# A Minibinder for a Bacterial Porin: Substitutions Step by Step

The target is a porin from *Sutterella wadsworthensis*; the sequence shown may be one domain of it.

Target sequence: KHSDDGFTITVGGSYKFDSGLKFVTFYQYFQDQELNTAQRGGVAADGINSFTNNQGYGFVDGWGASFGVHYPVAGGTLKGQISYRDMDNQHDVDFTRWTVAAGYDYSLSKRTAVYAMAGYSQEKLEQANKESATPNGYQIVIGTVHRF

Starting binder sequence: QERYELFSSKGVTLWLELIKKGGEEYLIFHFVFTKNTYDNYDPPEEPGDLLDPFAAFLADMLDDIMERMEEAEQ

The two are predicted to dock like this:
């Protein structure tokens, strides 16, 4: 029962002080969004599939919020974020996820920077008359940005 | 915007992106390690996407880096 009647509302904002310290926040609300398991944001897909008998997330309603910070330090910028999402699907499976991430970037020149990040996510899956599951996962990214 | 997956095996992915922003071109390299996931890395698109929080965080980082590079040229 996927339809184009589903919707997502995202609001967010940021504020940067003269020192370079910056706060960033987002809030998202969604209804009837089809979400396949390949878009699970860093948690173990095997855990999701096992709990749902390979039905995955399905069609979801829910909300989420994130709060992040950028902090100039040691010649680069330290960045962190925490987020939370709570949703349920058409089979009354509840999916509650929290995520933490941290990263750092450093400019080698006006046109080149290096960066790294690491994140951890844990999701709790619940359904009536069923033992809950808590799949988790993490991701590390290292890279460069070069402007021509 | 062009994206090239240079290597992929379960848990390790390398990506190369060419992004145009503000009349400038950016070359971005991603070396990605994941654990307990299938292949949930996609190059970042939106910092406010709470259904894909790692990609959203990386998008926020990259947007900030690119903005600072533009400011440094002014």
């Amino acid at each position: 029962k996927h339809s184009d009647d589903g919707f997502t509302i995202t609001v967010g904002g940021s504020y940067k002080f003269d020192s370079g310290l910056k706060f960033v926040t987002f809030y998202q609300y969604f209804q009837d969004q089809e979400l396949n398991t390949a878009q699970r944001g860093g948690v173990a897909a095997d855990g999701i599939n096992s709990f749902t008998n390979n039905q995955g997330y399905g069609f979801v309603d829910g909300w989420g919020a994130s709060f992040g910070v950028h902090y100039p330090v040691a010649g680069g910028t330290l960045k962190g974020q925490i987020s939370y999402r709570d949703m349920d699907n058409q089979h009354d499976v509840d999916f509650t996820r929290w995520t933490v991430a941290a990263g750092y970037d450093y400019s080698l020149s006006k046109r080149t920077a290096v960066y790294a990040m690491a994140g951890y996510s844990q999701e709790k899956l619940e359904q009536a008359n069923k033992e809950s599951a808590t799949p988790n996962g993490y991701q590390i990214v290292i890279g460069t940005v070069h402007r021509f | 915007q062009e994206r090239y997956e240079l290597f992929s095996s379960k848990g390790v992915t390398l990506w190369l992106e060419l992004i145009k922003k503000g009349g400038e071109e950016y070359l971005i390299f991603h070396f990605v390690f994941t654990k307990n996931t299938y292949d949930n890395y996609d190059p970042p698109e939106e910092p406010g996407d709470l259904l894909d929080p790692f990609a959203a965080f990386l998008a926020d980082m990259l947007d900030d880096i690119m903005e600072r590079m533009e400011e440094a040229e002014q």

Every structure and every outcome below is computed by models, and nothing here has been measured in the laboratory.

## Step 1: D39I + D60G

What happens when two acidic residues of the binder become nonpolar? Asp39, in a loop, has no lasting contact with the target. Asp60, on the helix, hydrogen-bonds to the target's His70.

Prediction: The pair ranks level with the working design, which stays unchanged. Ile39 only grazes the target's Gln139, and Gly60, with no side chain, loses the bond to His70. That single polar contact is probably not decisive.

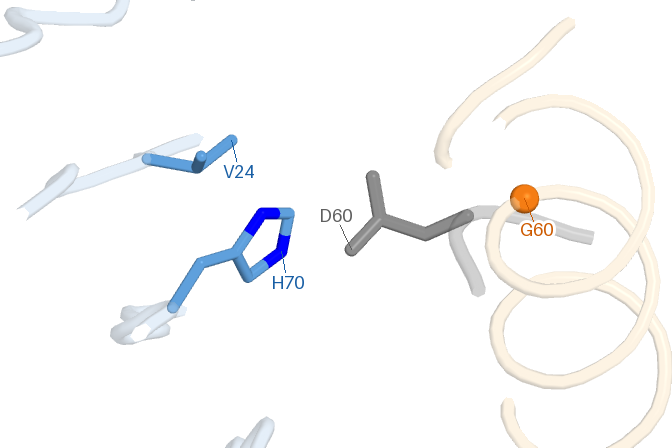
Close-up of D60G, with the old side chain in gray, the new one in orange and the target's Val24 and His70 in blue. In every panel, a dashed line is a polar contact in that particular model; the text counts only contacts that most of the models share.

## Step 2: F29Y + D52S + R68H

Can the binder take three changes in three different regions? The backbone of Phe29, in strand 3, hydrogen-bonds to the target's Tyr115 and pairs with the backbone of Thr144. Asp52, in a loop, grazes the target's Gly41. Arg68, on the helix, forms a salt bridge with the target's Asp105 but also sits near Lys79, a like charge.

Prediction: Computed binding is essentially unchanged, and none of the three is kept. Tyr29 holds both backbone contacts, Ser52 lightly touches the target's Arg40 and Arg97, and His68 loses the salt bridge. Tyrosine is still large and aromatic, which may be why position 29 accepts it.

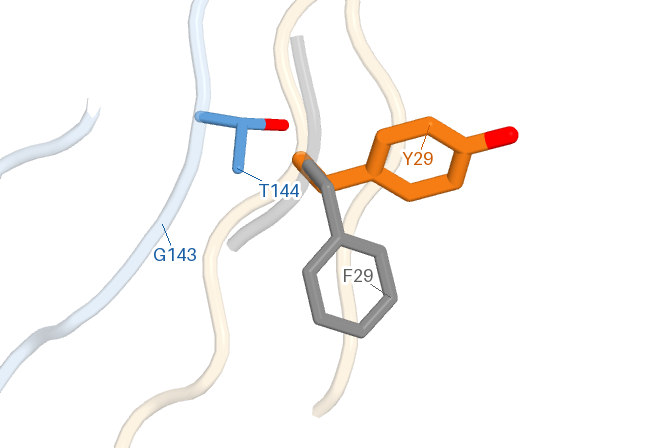
Close-up of F29Y, with the target's Gly143 and Thr144.

## Step 3: P47L + F54A

What if one nonpolar side chain grows while another shrinks? Pro47, in a loop, grazes the target's Phe26. Phe54, near the start of the helix, rests against the target's Thr99, Gly119, Tyr120, Ser121 and Gln139.

Prediction: The double substitution ranks about equal, so the working design stands. Leu47 now lies against the target's Thr8, Phe30, Gln33 and Leu35, while Ala54 keeps only faint contacts. The larger leucine may offset the smaller alanine, though the two effects are not separated.

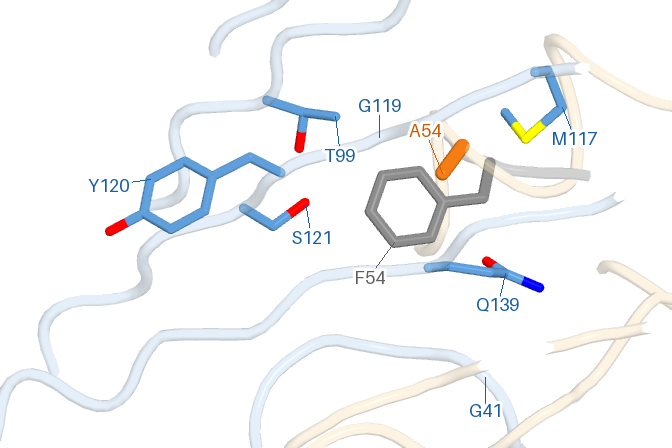
Close-up of F54A, with the target's Gly41, Thr99, Met117, Gly119, Tyr120, Ser121 and Gln139.

## Step 4: L27V + V32Y + I65V

How much does the exact shape of a nonpolar residue matter? In strand 3, Leu27 pairs by backbone with the target's His146 and touches Phe148, while Val32 lies against Gln139 and Val141. On the helix, Ile65 meets the target's Asp105, Tyr115 and Val145.

Prediction: No real difference is expected, and the working design carries on as before. Val27 keeps its contacts, Tyr32 adds a hydrogen bond to the target's Gln139, and Val65 gives up only Tyr115. Valine is just slightly smaller than leucine or isoleucine, which likely keeps the cost low.

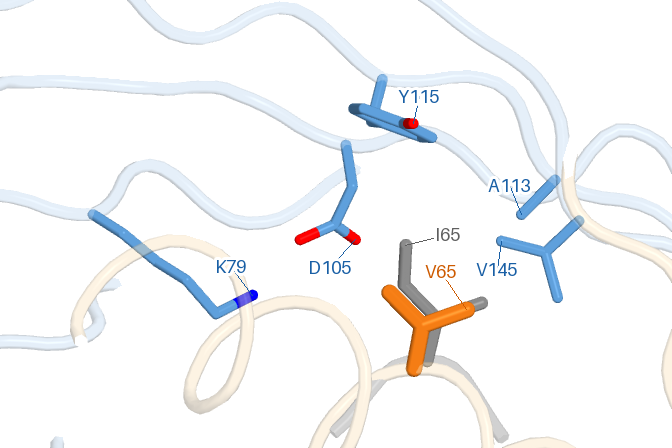
Close-up of I65V, with the target's Lys79, Asp105, Ala113, Tyr115 and Val145.

## Step 5: T37N + A72D

Does added polarity help at the edges of the interface? Thr37, in a loop, sits against the target's Gly42. Ala72, late in the helix, sits against the target's Lys110.

Prediction: The variant ranks much the same and is not adopted. Asn37 has no lasting contact, and Asp72 only grazes Lys110. The opposite charges should attract, but no salt bridge is modelled between them. Elsewhere, the binder's Asp64 and Glu67 gain salt bridges with the target's Lys22, without a visible benefit.

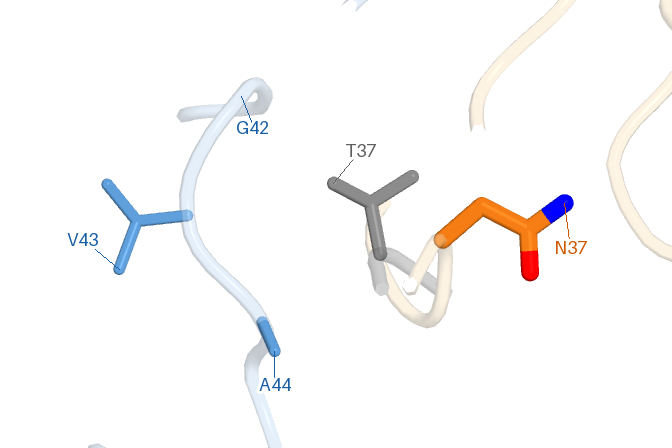
Close-up of T37N, with the target's Gly42, Val43 and Ala44.

## Step 6: N36D + Y41K

What if charge enters the loop after strand 3? Asn36 pairs by backbone with the target's Ala44 and rests against it. Tyr41 grazes the target's Gln139.

Prediction: Binding is predicted to hold steady, and both substitutions are dropped. Neither Asp36 nor Lys41 keeps a lasting contact, but the neighboring Lys35 gains a hydrogen bond to the target's Asn136. That gain may make up for the loss at 36.

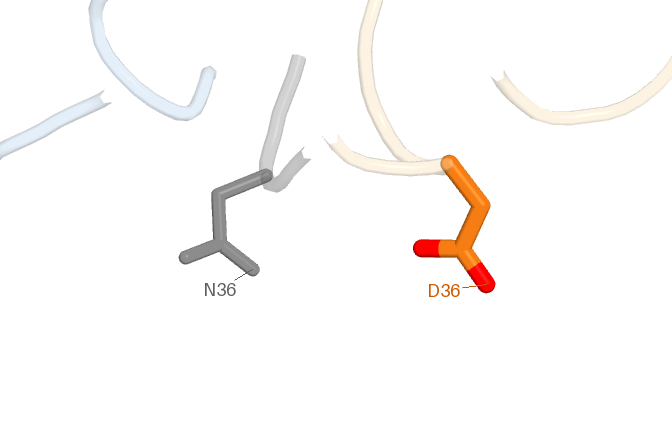
Close-up of N36D, with the old binder laid onto the new pose; no target residue is close enough to be drawn.

## Step 7: Y41F + F54M

Position 54 comes up again, this time with a long, flexible side chain. How does methionine compare with phenylalanine? Phe54 touches the target's Thr99, Gly119, Tyr120, Ser121 and Gln139; Tyr41, in the loop, grazes Gln139.

Prediction: This pair ranks better, and both substitutions enter the working design. Met54 leaves Thr99 but reaches the target's Gly42 and Tyr138 while keeping its other contacts. Phe41 still touches only lightly. Methionine's flexible, nonpolar chain may suit this mixed surface, though the pair is not tested apart.

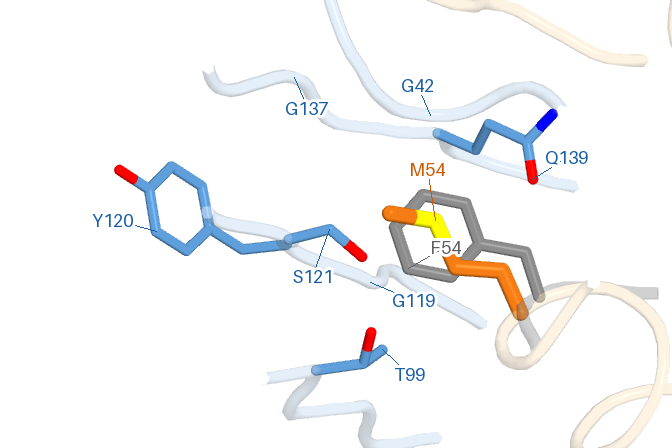
Close-up of F54M, with the target's Gly42, Thr99, Gly119, Tyr120, Ser121, Gly137 and Gln139.

## Step 8: N40Y + F57N

What does a polar residue do at position 57? Phe57, on the helix, lies against the target's Lys79, Gly80, Gln81, Ala101, Ala102, Gly103 and Met117. Asn40, in the loop, grazes the target's Ala38 and Gln39.

Prediction: Computed binding goes down, and the working design is kept. Asn57 gains a hydrogen bond to Lys79 but touches only Gln81 and Met117 besides. Tyr40 still makes only light contact. The likely reason is that a small polar side chain cannot replace phenylalanine's broad nonpolar contact.

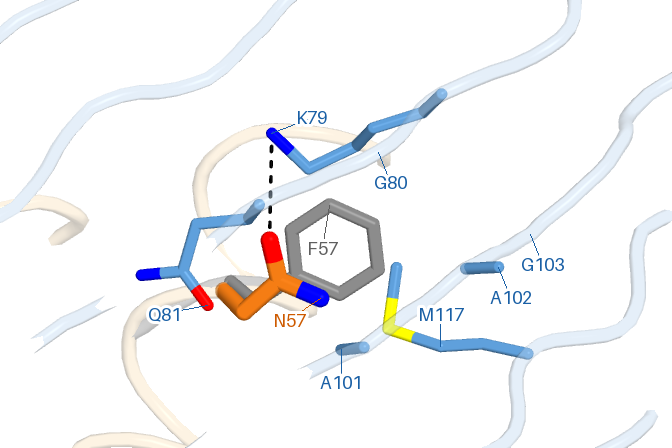
Close-up of F57N, with the target's Lys79, Gly80, Gln81, Ala101, Ala102, Gly103 and Met117.

## Step 9: D49Q + I65A

How do a loop charge and a helix side chain contribute? Asp49 forms a salt bridge with the target's Arg40. Ile65 meets the target's Asp105, Tyr115 and Val145.

Prediction: The variant is predicted to bind far worse, and neither substitution is carried forward. Gln49 has no charge to offer Arg40 and only grazes Gln28. Ala65 barely reaches Lys79 and Asp105. Losing the charge and losing nonpolar bulk could each hurt; their shares are unknown.

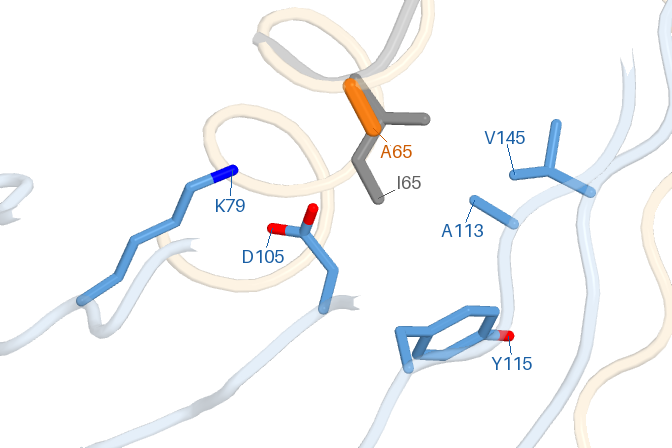
Close-up of I65A, with the target's Lys79, Asp105, Ala113, Tyr115 and Val145.

## Step 10: F31A + Y38F + F57L

Can leucine stand in for phenylalanine at position 57? Phe57 has the broad contacts described in step 8. Phe31, in strand 3, pairs by backbone with the target's Ile142, and Tyr38, in the loop, touches the target's Ala45 and Asp46.

Prediction: The triple ranks about the same, so nothing changes in the working design. Leu57 keeps the target's Lys79, Ala101, Ala102 and Met117. Ala31 keeps its backbone pairing, and Phe38 shifts to Arg40, Gly41 and Gly42. Leucine is still nonpolar and fairly large, which may explain why it fares better here than asparagine.

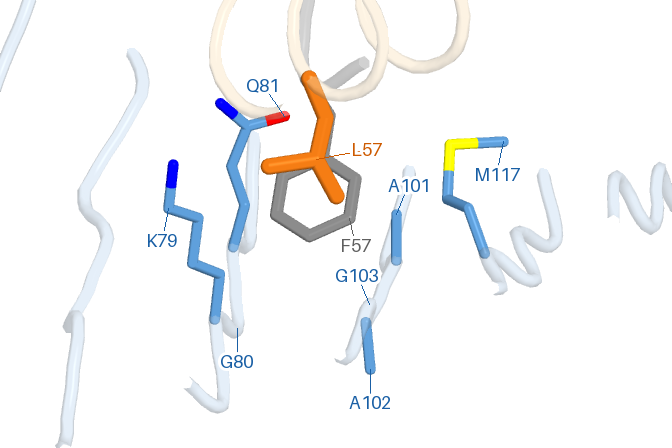
Close-up of F57L, with the target's Lys79, Gly80, Gln81, Ala101, Ala102, Gly103 and Met117.

## Step 11: F29P + T34S

What does proline do in the middle of strand 3? The backbone of Phe29 contacts the target's Tyr115 and Thr144. Thr34, in the same strand, grazes Tyr138 and Gln139.

Prediction: This variant ranks worse and is set aside. Pro29 keeps the pairing with Thr144 but loses the bond to Tyr115, while Ser34 rests against Gln139. The rigid proline probably suits this place in the strand poorly.

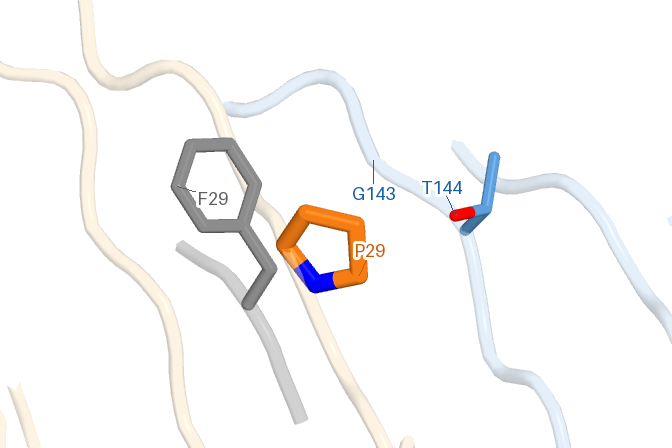
Close-up of F29P, with the target's Gly143 and Thr144.

## Step 12: F29D + L51P + D60M

Can new hydrogen bonds pay for lost nonpolar contact? Phe29 makes the backbone contacts already described. Leu51, in a loop, lies against the target's Phe30, Leu35 and Arg40, and its backbone bonds to Arg85. Asp60 hydrogen-bonds to the target's His70.

Prediction: The trio is predicted to diminish binding, and the working design remains. Asp29 keeps the backbone contacts and adds hydrogen bonds to Thr144, but Pro51 and Met60 make only faint contacts. Losing leucine's nonpolar contact at 51 may contribute, though no single substitution can be blamed.

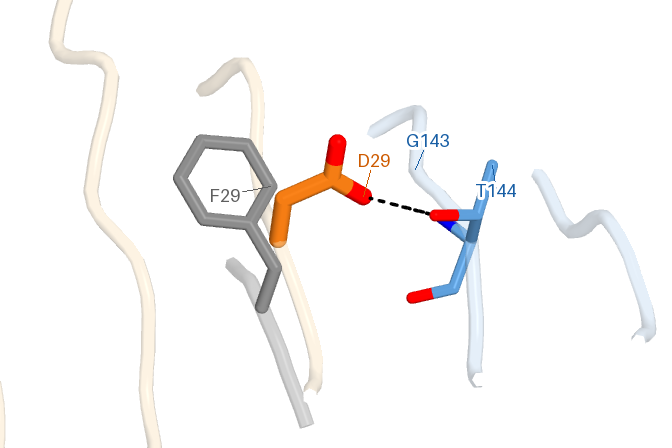
Close-up of F29D, with the target's Gly143 and Thr144.

## Step 13: I28V + G48D + F57M

Does methionine, present at position 54, also suit position 57? Phe57 keeps its broad contacts in the working design. Ile28, in strand 3, touches the target's Val145, and the backbone of Gly48, in a loop, bonds to Gln28.

Prediction: Computed binding falls, and all three are discarded. Met57 holds the target's Gln81, Ala101, Ala102 and Met117 but loses Lys79, Gly80 and Gly103. Val28 keeps its contact; Asp48 has none that lasts. The reduced contact at 57 and 48 may add up, but the shares are not separated.

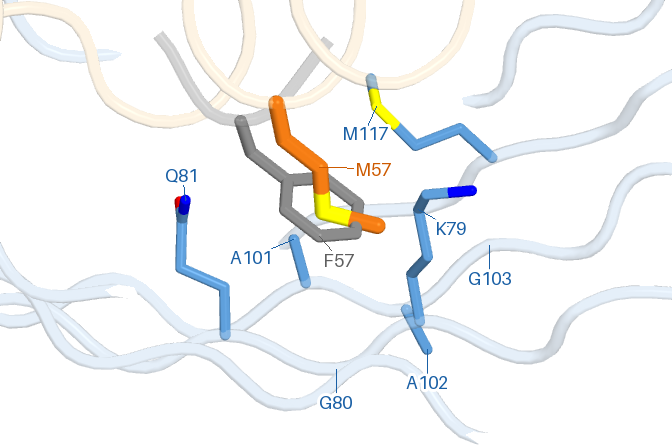
Close-up of F57M, with the target's Lys79, Gly80, Gln81, Ala101, Ala102, Gly103 and Met117.

## Step 14: D42P + G48S + D49E

What if the loop is reshaped but position 49 stays acidic? Asp42 grazes the target's Gln39, the backbone of Gly48 bonds to Gln28, and Asp49 has its salt bridge with Arg40.

Prediction: The result is a tie, and the working design keeps its own residues. Pro42 and Ser48 have no lasting contact. Glu49 lies against the target's Phe26, without a modelled salt bridge. Its negative charge may still suit the nearby Arg40.

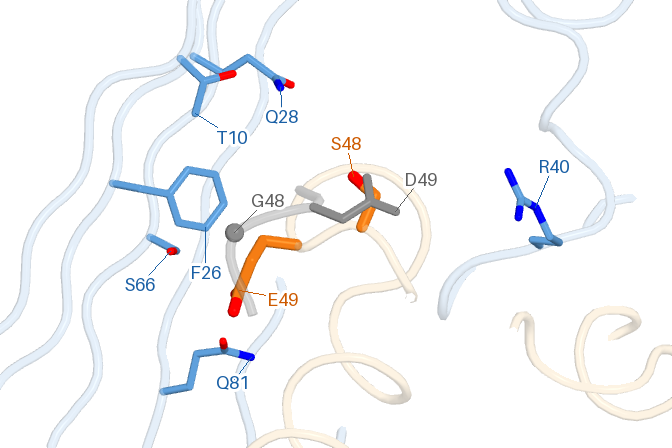
Close-up of D49E and G48S, with the target's Thr10, Phe26, Gln28, Arg40, Ser66 and Gln81.

## Step 15: E25P + F41Y + D52E

Does proline fare the same way at another place in strand 3? Glu25 pairs by backbone with the target's Phe148. Phe41, from step 7, grazes Gln139 and Val141, and F41Y would reverse it. Asp52 grazes Gln39, Arg40, Gly41 and Arg85.

Prediction: The trio ranks about even, and Phe41 stays. Pro25 keeps the backbone pairing and also rests against Phe148. Tyr41 and Glu52 make only light contact. With the pairing intact, proline appears tolerable at 25.

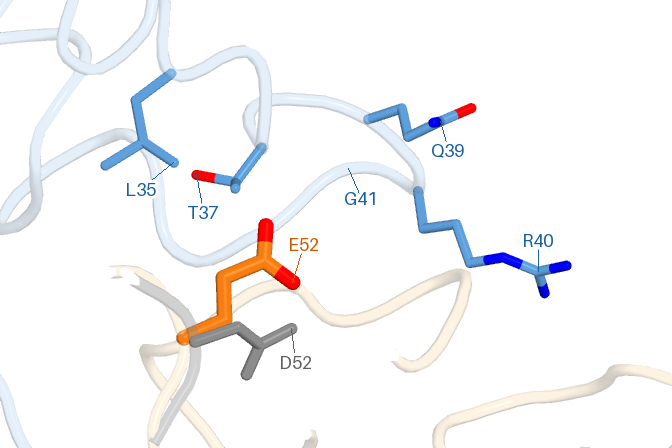
Close-up of D52E, with the target's Leu35, Thr37, Gln39, Arg40 and Gly41.

## Step 16: E24D + D49Y + M66Y

What if one acid gets shorter and another becomes aromatic? Glu24, in strand 3, rests against the target's Arg147. Asp49 has its salt bridge with Arg40, and Met66, on the helix, grazes Val145.

Prediction: The variant ranks worse and is rejected. Asp24 gains a salt bridge with Arg147, and Tyr66 sits against Val145, but Tyr49 loses Arg40 and only grazes Gln28. Losing the negative charge at 49 is a plausible cause.

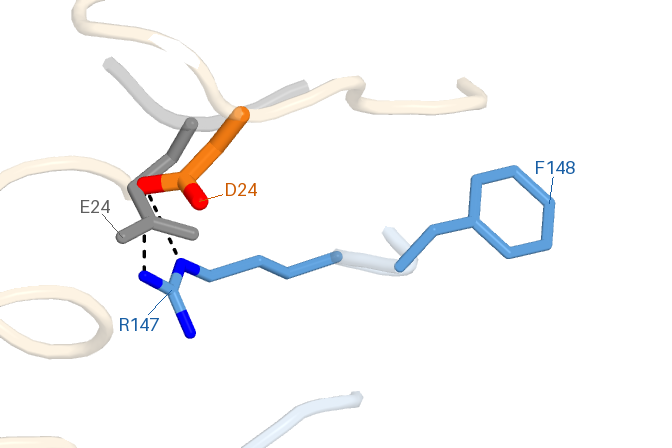
Close-up of E24D, with the target's Arg147 and Phe148.

## Step 17: E24R + F29L + D42P

What if position 24 takes the opposite charge? Glu24 rests against the target's Arg147, Phe29 makes its two backbone contacts, and Asp42 grazes Gln39.

Prediction: The trio is predicted to boost binding, and all three substitutions join the working design. Arg24 still lies along Arg147, although it is close to two like charges, Arg147 and Arg111. Leu29 keeps both backbone contacts, and Pro42 has no lasting one. These contacts do not explain the gain.

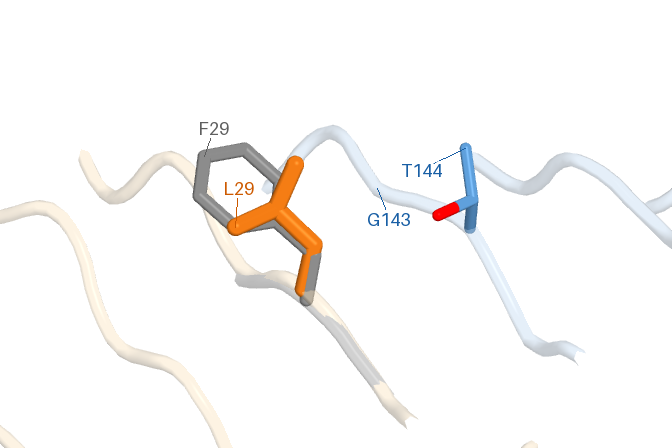
Close-up of F29L, with the target's Gly143 and Thr144.

## Step 18: E25D + K35M + D60Q

How do three changes in charge or length fare? Glu25 and Lys35, in strand 3, pair by backbone with the target's Phe148 and Tyr138 and touch them. Asp60 hydrogen-bonds to His70.

Prediction: Computed binding drops, and the working design holds. Asp25 and Met35 keep their contacts, while Gln60 loses His70 and only grazes Lys79. Step 1 loses the same bond at no clear cost, so the cause stays open.

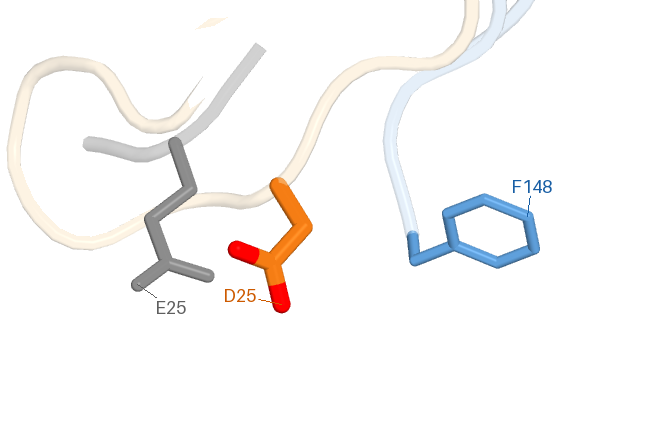
Close-up of E25D, with the target's Phe148.

## Step 19: L27V + F31G + A55I

What if strand 3 is trimmed while the helix gains bulk? Leu27 pairs by backbone with the target's His146 and touches Phe148, Phe31 pairs with Ile142, and Ala55, on the helix, grazes Gln139.

Prediction: The variant is predicted to bind worse, and none of it is kept. All three positions retain their contacts, but the binder's Asp49 loses its salt bridge with Arg40. Glycine's flexibility may suit the strand poorly, whereas alanine at 31 is tolerated in step 10.

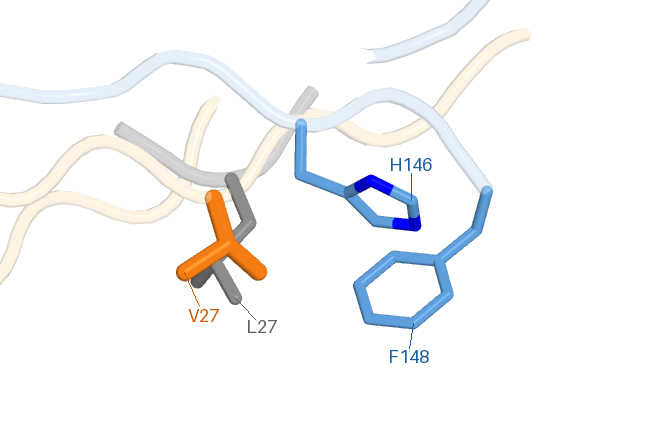
Close-up of L27V, with the target's His146 and Phe148.

## The best design

The top-ranked design is the one reached at step 17, carrying E24R, F29L, Y41F, D42P and F54M. It ranks far better than the starting design.

Final binder sequence: QERYELFSSKGVTLWLELIKKGGREYLILHFVFTKNTYDNFPPPEEPGDLLDPMAAFLADMLDDIMERMEEAEQ

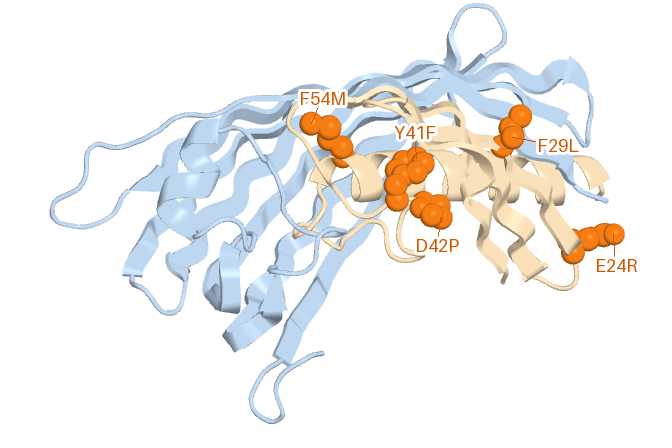
The whole final complex, with the target in pale blue, the binder in pale orange and the side chains that differ from the start as orange spheres.

## What this target wants from a binder

The predictions favor a strand that pairs with the target's edge by backbone, from Glu25 to Lys35. At position 29, leucine appears in a winning combination and tyrosine in a neutral one, while proline and aspartate appear in losing ones. Glycine at 31 is also best avoided.

The helix should present nonpolar bulk. Position 57 favors phenylalanine, with leucine a possible substitute; asparagine and methionine both come with losses. Position 65 favors isoleucine or valine over alanine, and position 54 appears to welcome methionine. Leu58 and Leu62 also touch the target's Tyr115, but they are never varied.

In the loop, an acid at 49 seems wise opposite the target's Arg40: glutamine and tyrosine there accompany losses, while glutamate ranks level. Asp60 is a cautious choice, since methionine and glutamine appear in weaker variants, though glycine does no clear harm. Arginine at 24 is worth keeping despite its like-charged neighbors, but its own share is unknown.

Most of these substitutions are tried in company, so each lesson is a lead to test alone, not a settled rule.